# Side-chain swaps in a minibinder for a winged helix regulator

Our target is a two-component transcriptional regulator of the winged helix family, from the Microgenomates group.

Target sequence: MYKILVAEDDKLLANAYKVKLAREGYDVLIAADGNEVISTIDNFVPDLIVLDLIMPKTDGFLVLEHLKKSDKWKNVPVLVSSNLSQSEDIVRATKLGADDYIVKSDLSMKVLGDKIKALLLKKGTPKP

Starting binder sequence: SLDESTPAERKEARLARLYHDYAIFLGRVVRLVKHDPDLRGNPEFMRIHRESVPQKRREFLAERRRLLRM

Structure prediction before any mutation:
């Protein structure tokens, strides 16, 4: 069972993620801010992280950078889900190591699920 | 340059962001509840929904008042 860590401060959206992804067979943990991501990641050990770049008291770009500089976490796919839609924000997240990016105004639970599945298949394929 | 905005322009930008984010929240609430039977049928989600919409409105109005007094 794949483990998905979702960093999202909006309780309604976070719970929607949890309900829908759990029905798809994922084990889902919600972190309401970047401090919760850092404090829970060692115990949860996620297979994929959904990360909001805009959270209270947390710069999501700094969280992304921390994860991707960590030898332990740098290979865990990070799907960024954010209201930030400017091309420079997307480029910045990609340069910091984001594995995919979705703008929240375009968000559907099907699109989110399809992107998570694609990232897990890509990272879960062993080299021959 | 990065620091060319006036205090009034910064206030207007913050207000615009606040309204934009609230509109996105409201649109998402409608889509999630209206068109997703898994969410509508989930008691924990519906409890959070009943609490979250009024709470977000109160937060929005409070932040709007704070920004207008800047």
């Amino acid at each position: 069972m794949y483990k998905i860590l979702v960093a999202e401060d909006d309780k309604l959206l976070a719970n929607a993620y949890k309900v829908k992804l759990a029905r798809e067979g994922y084990d889902v943990l919600i972190a309401a801010d970047g401090n919760e991501v850092i404090s829970t990641i060692d115990n949860f050990v996620p297979d994929l992280i959904v990360l909001d770049l805009i959270m209270p008291k947390t710069d999501g770009f700094l969280v992304l950078e921390h994860l991707k500089k960590s030898d332990k976490w740098k290979n865990v796919p990070v799907l960024v889900s954010s209201n930030l839609s400017q091309s420079e924000d997307i480029v910045r997240a990609t340069k910091l190591g984001a594995d995919d990016y979705i703008v929240k105004s375009d968000l559907s639970m099907k699109v989110l699920g399809d992107k998570i599945k694609a990232l897990l298949l890509k990272k879960g394929t062993p080299k021959p | 340059s990065l620091d060319e905005s006036t205090p009034a322009e910064r206030k207007e930008a913050r207000l615009a962001r606040l309204y934009h984010d609230y509109a996105i929240f409201l649109g998402r609430v409608v889509r999630l509840v209206k068109h997703d039977p898994d969410l509508r049928g989930n008691p924990e989600f519906m409890r959070i929904h009943r609490e979250s919409v009024p709470q977000k409105r109160r937060e929005f109005l409070a932040e709007r008042r704070r920004l207008l007094r800047m």

Every structure here, and every verdict on whether binding rises, falls or holds, is computed rather than measured.

## Design 1: Phe25Asn and Asn42Ile

We begin with the binder swaps Phe25Asn and Asn42Ile, and predicted binding is weaker. In the starting design, Phe25 on helix 1 rests against target Leu12, while Asn42, in a loop, meets target Val19. The variant cannot be placed reliably, so lost hydrophobic cover is only a possible cause. The start remains the parent, meaning our best design so far.

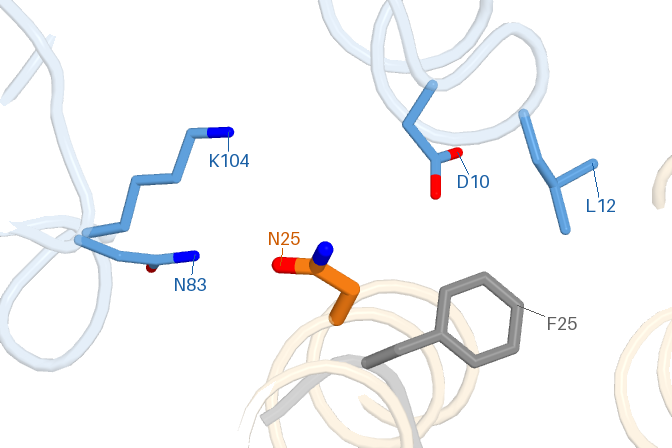
Phe25Asn, with the old side chain in gray, the new one in orange, and target Asp10, Leu12, Asn83 and Lys104 in blue. Dashes in these pictures mark polar contacts in a single prediction; a bond that most other predictions lack is treated as absent in the text.

## Design 2: Ile48Asp and His49Arg

On helix 3, Ile48Asp with His49Arg is inferior by the score. Both original residues touch target Leu12, and Ile48 also reaches target Lys11 and Asn15. We get no trustworthy new arrangement, but charged groups would plausibly make poor neighbours for that leucine. We keep the parent.

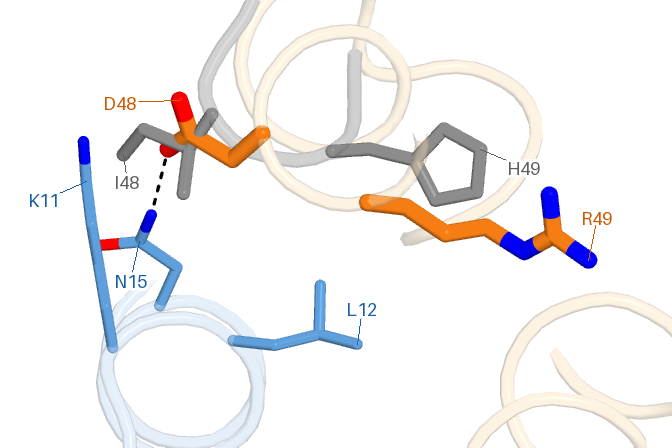
Ile48Asp and His49Arg beside target Lys11, Leu12 and Asn15.

## Design 3: Arg28Leu and Leu32Phe

Now take Arg28Leu and Leu32Phe on helix 1, which together are predicted to boost binding greatly. Position 28 gives up a salt bridge to target Asp10 and contact with Leu13, settling against target Leu107. At position 32, the larger ring keeps target Ala16 and adds Leu13 and Met109.

Elsewhere, binder Lys56 now pairs with target Asp10, binder Arg31 hydrogen-bonds to the backbone of target Leu107, and binder Ile24 meets target Lys104, although binder His49 leaves target Leu12. Fuller hydrophobic burial seems a likely reason, but we cannot divide the credit between the swaps. This becomes the parent.

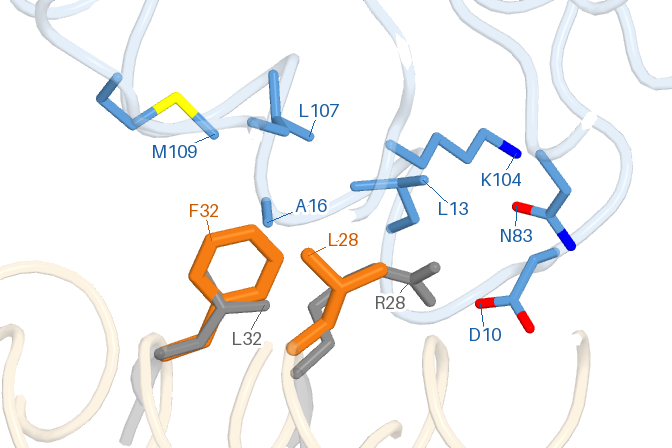
Arg28Leu and Leu32Phe among target Asp10, Leu13, Ala16, Leu107 and Met109.

## Design 4: Leu39Trp and Asn42Trp

With Leu39Trp and Asn42Trp, the predicted effect is strongly negative. Leu39 on helix 2 lies against target Ala16, Val19 and Lys20, and binder Asn42 shares that valine. No dependable complex emerges with the tryptophans, perhaps because there is too little room against this target helix. Neither swap is kept.

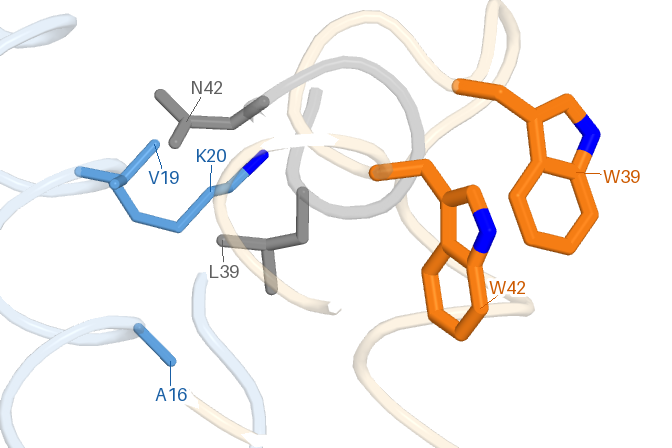
Leu39Trp and Asn42Trp laid onto the parent's pose, with target Ala16, Val19 and Lys20.

## Design 5: Asp36Glu and Phe45Trp

Next come Asp36Glu and Phe45Trp, and the design is superior by the score. At loop position 36, the longer glutamate preserves the salt bridge to target Lys20 while reaching target Met109, both touching it and hydrogen-bonding to its backbone.

On helix 3, Trp45 keeps the old ring's contacts with target Leu12 and Ala16 and adds Asn15. It also hydrogen-bonds to that leucine's backbone, which a phenylalanine ring has no NH to do. Binder His49 returns to the same leucine. Either swap could be responsible, and both go forward.

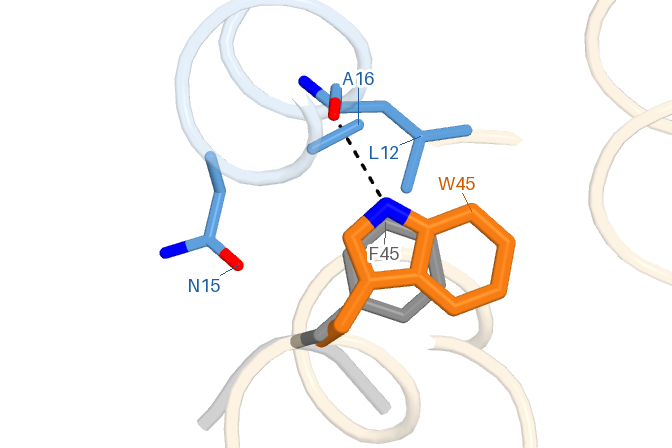
Phe45Trp with target Leu12, Asn15 and Ala16.

## Design 6: Phe32Glu and Glu36Leu

Phe32Glu with Glu36Leu is predicted to diminish binding sharply. Recall that binder Phe32 covers target Leu13, Ala16 and Met109, while binder Glu36 bonds to that methionine's backbone. The variant's placement is uncertain, but we may be pushing a charge into a greasy patch while removing a hydrogen-bonding side chain. The parent stands.

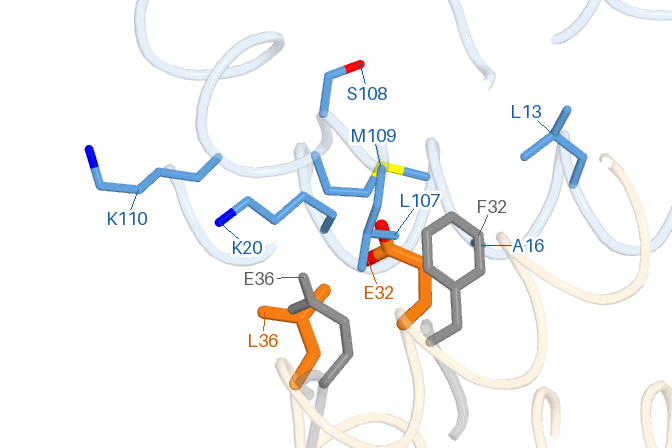
Phe32Glu and Glu36Leu near target Leu13, Ala16, Lys20 and Met109.

## Design 7: Ile24Val and Trp45Phe

For Ile24Val and Trp45Phe, the predicted effect is negative. On helix 1, the shorter valine retains target Lys104 and Ser105 but loses Asn83. Phe45 still touches target Leu12 and Ala16, without the backbone hydrogen bond or the Asn15 contact. That fits a useful role for tryptophan, though again the swap has a companion. We keep Ile24 and Trp45.

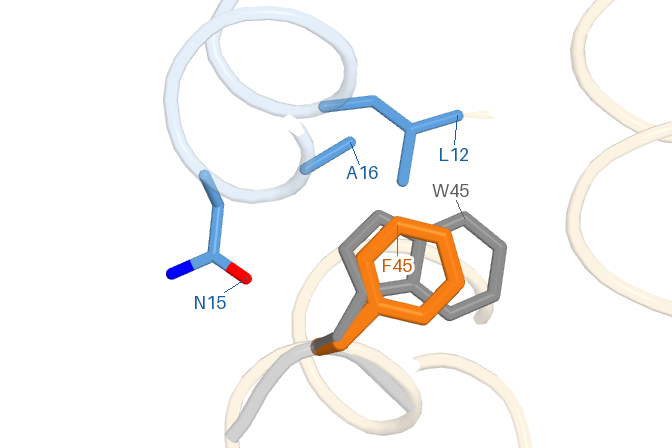
Trp45Phe alongside target Leu12, Asn15 and Ala16.

## Design 8: Val29Ala and Asp38Leu

Val29Ala and Asp38Leu give stronger predicted binding. Position 29 on helix 1 only grazes target Leu12, before and after. On helix 2, Asp38 forms salt bridges with target Lys20 and Arg23, whereas leucine lies against both and adds target Val19. Remember that lysine and arginine have long carbon stems, which may explain why a nonpolar partner suits them.

Binder Phe32 also gains target Leu107, and binder Leu39 gains target Met109. In exchange, binder Ile24 loses target Ser105, and binder Arg31 loses a backbone hydrogen bond to target Lys104. The pair joins the parent, with neither swap tested alone.

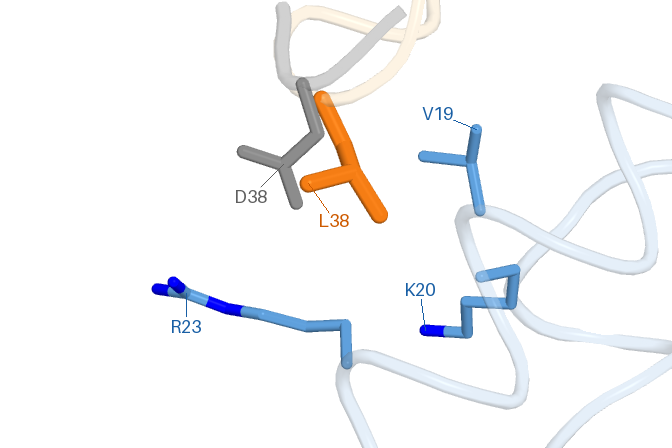
Asp38Leu beside target Val19, Lys20 and Arg23.

## Design 9: Asn42Ile and His49Ile

The design with Asn42Ile and His49Ile is far inferior by the score. In the parent, Asn42 touches target Val19 and His49 touches target Leu12. You might expect isoleucine to suit such partners, yet no convincing complex results. The contacts don't explain this one, and we drop both swaps.

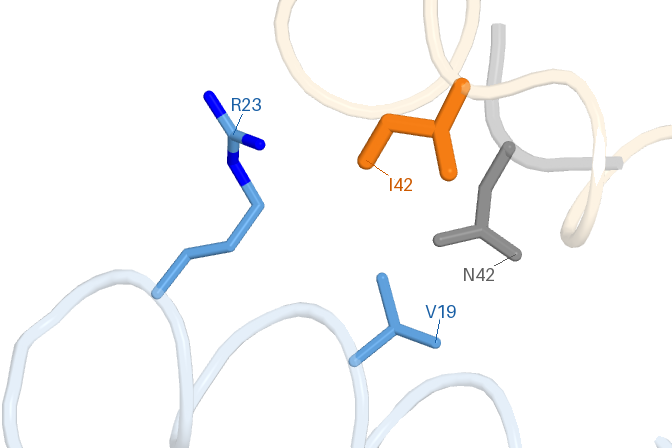
Asn42Ile with target Val19 and Arg23.

## Design 10: Glu36Tyr and Ser52Tyr

When we try Glu36Tyr and Ser52Tyr, predicted binding is much weaker. Glu36 holds the backbone of target Met109, while little Ser52 on helix 3 just brushes target Leu12. The new rings might crowd these sites, but their positions are too uncertain to tell. The parent is unchanged.

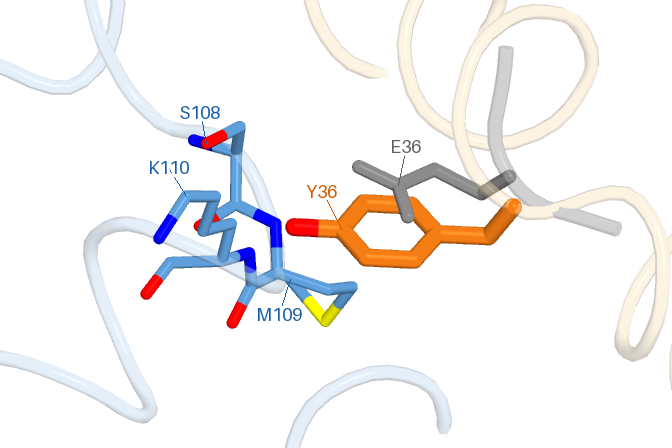
Glu36Tyr overlaid on the parent's pose, near target Ser108, Met109 and Lys110.

## Design 11: Ile24Ala and Glu36Val

Ile24Ala plus Glu36Val has a large negative predicted effect. The parent's Ile24 spans target Asn83 and Lys104, which alanine probably cannot do, and a valine side chain cannot replace glutamate's hydrogen bond to target Met109. Without a reliable model of the variant, both points are inference. We leave these swaps behind.

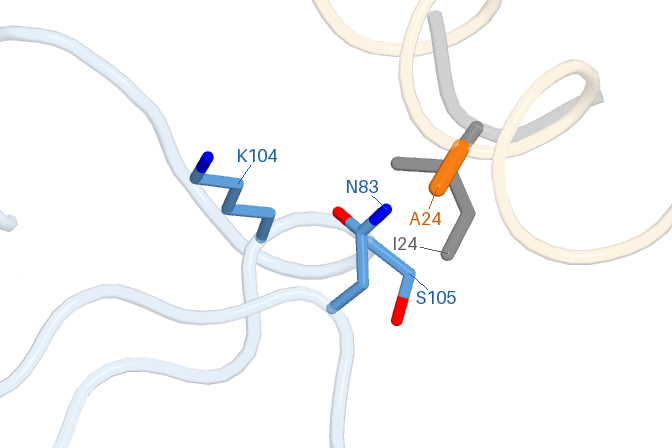
Ile24Ala superimposed on the parent's pose, with target Asn83, Lys104 and Ser105.

## Design 12: His20Asn and Leu38Ile

With His20Asn and Leu38Ile, predicted binding is essentially unchanged. Position 20 on helix 1 makes only glancing contact with target Asn83 either way. Ile38 keeps target Val19 and Arg23 but lets go of Lys20, while binder Ile24 regains target Ser105. A similar hydrophobic side chain seems tolerable at 38, but we stay with the parent.

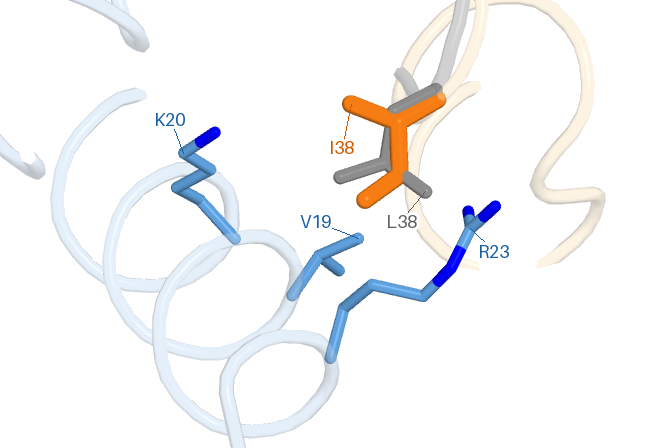
Leu38Ile next to target Val19, Lys20 and Arg23.

## Design 13: Phe25Arg and Phe32Trp

Together, Phe25Arg and Phe32Trp are predicted to diminish binding greatly. Position 25 abandons target Asp10 and Leu12 for salt bridges with target Glu8 and Asp9 and a hydrogen bond to the backbone of target Ile54. It also brings positive charge close to target Lys104.

Trp32 keeps the old ring's partners and adds a backbone hydrogen bond to target Leu107. Binder Leu28 shifts from that residue to target Leu13, and binder Ile24 picks up target Ser105. Repulsion and lost hydrophobic cover may outweigh the new polar bonds. We adopt neither swap.

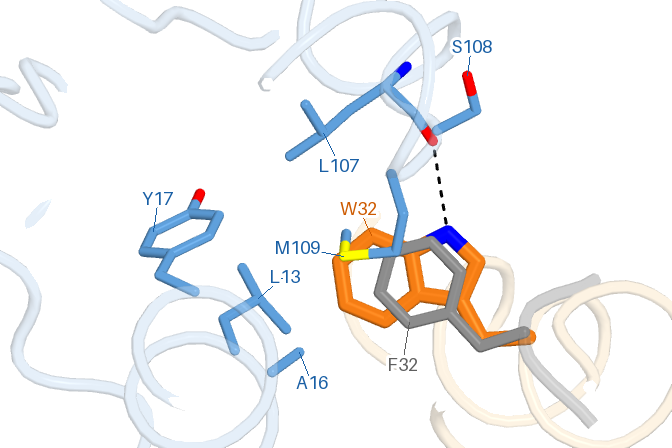
Phe32Trp among target Leu13, Ala16, Tyr17, Leu107 and Met109.

## Design 14: Glu36His and His49Trp

Glu36His and His49Trp make a design that is markedly inferior by the score. Histidine may not reproduce glutamate's bond to the backbone of target Met109, and tryptophan may be too bulky where His49 meets target Leu12. The modelling settles on no clear arrangement, and the parent stays.

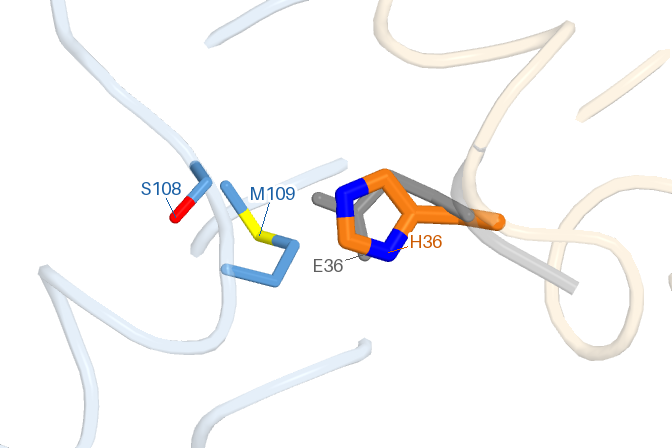
Glu36His laid onto the parent's pose, beside target Ser108 and Met109.

## Design 15: Leu38Pro and His49Asn

Consider Leu38Pro with His49Asn: predicted binding is far weaker. We are replacing the binder's contacts with target Val19, Lys20 and Arg23 at one site and Leu12 at the other, and cannot say what takes their place. Proline could distort helix 2, and asparagine offers less surface than histidine. Both are set aside.

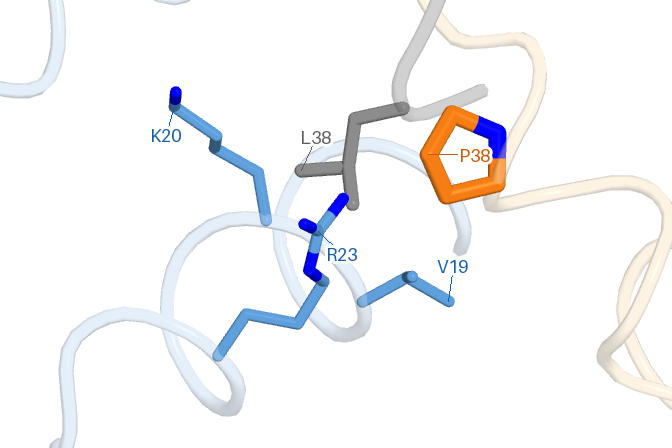
Leu38Pro with target Val19, Lys20 and Arg23.

## Design 16: Ala29Leu and Leu39Tyr

For Ala29Leu and Leu39Tyr, the predicted effect is heavily negative. Ala29 skims target Leu12, while Leu39 nestles among target Ala16, Val19 and Met109. Both swaps add bulk, so crowding is plausible, although we have no secure structure to show it. We retain the parent.

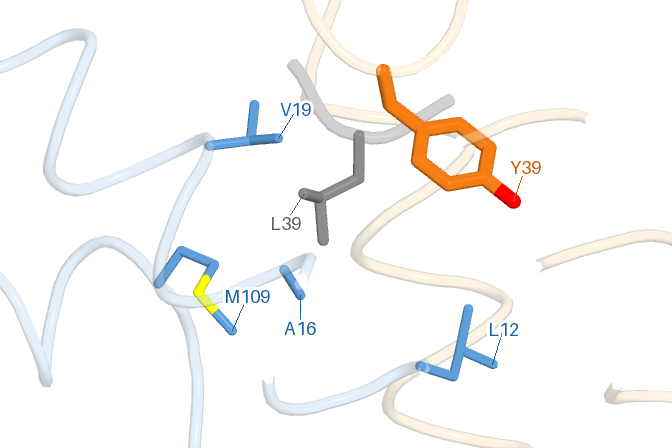
Leu39Tyr near target Leu12, Ala16, Val19 and Met109.

## Design 17: Phe25Val and Leu39Arg

Phe25Val and Leu39Arg are predicted to diminish binding severely. Valine would offer less cover than the ring lying across target Asp10 and Leu12, and arginine would bring charge to nonpolar target Ala16, Val19 and Met109. That reasoning rests on the parent, since the variant's position is unresolved. Neither swap goes forward.

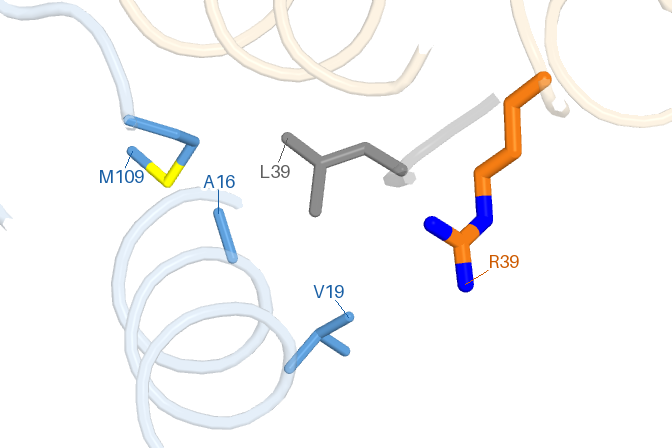
Leu39Arg overlaid on the parent's pose, with target Ala16, Val19 and Met109.

## Design 18: Leu28Ser and Arg31Ile

Back on helix 1, Leu28Ser and Arg31Ile leave predicted binding much weaker. Leu28 leans on target Leu107, and Arg31 hydrogen-bonds to the target backbone at Ser105 and Leu107. Neither replacement makes a lasting contact. Binder Phe32 also loses target Leu107, while target Met109 loses its hydrogen bond with binder Glu36 and its contact with binder Leu39. This whole edge appears to loosen, and we keep the parent.

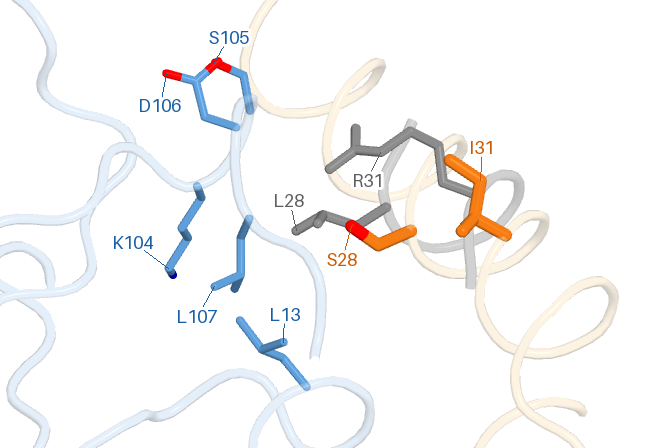
Leu28Ser and Arg31Ile with target Leu13, Lys104, Ser105, Asp106 and Leu107.

## What this target wants from a binder

The best overall is design 8, far superior to the start by the score. It carries Arg28Leu, Val29Ala, Leu32Phe, Asp36Glu, Asp38Leu and Phe45Trp.

Final binder sequence: SLDESTPAERKEARLARLYHDYAIFLGLAVRFVKHEPLLRGNPEWMRIHRESVPQKRREFLAERRRLLRM

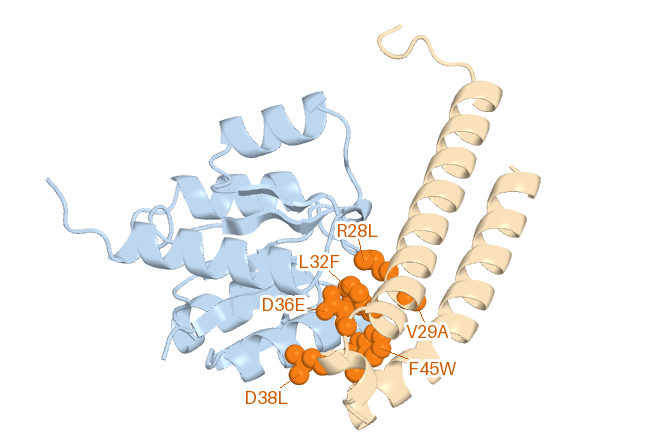
The whole final complex, with the target pale blue, the binder pale orange, and side chains that differ from the start as orange spheres.

Because the swaps come in pairs, preferences at single positions remain inferences. The predictions favor hydrophobic cover over target Leu12, Leu13, Ala16, Val19, Leu107 and Met109. The binder supplies it through aromatic Phe25, Phe32 and Trp45, leucines at 28 and 39, Ile48, and leucine or isoleucine at 38. Binder Ile24 extends the contact to target Asn83 and Lys104.

Around that surface, they favor side chains that hydrogen-bond to the target backbone: binder Arg31, Glu36 and Trp45. Binder Asp21 adds a hydrogen bond to target Asn83, and binder Lys56 a salt bridge to target Asp10.

The predictions also favor keeping binder Asn42 and His49, with small residues at 29 and 52. They argue against charge at binder positions 25, 32, 39 and 48, large rings at 39, proline at 38, and trimming 24, 25 or 28. Extra salt bridges do not appear to make up for a poorer hydrophobic fit.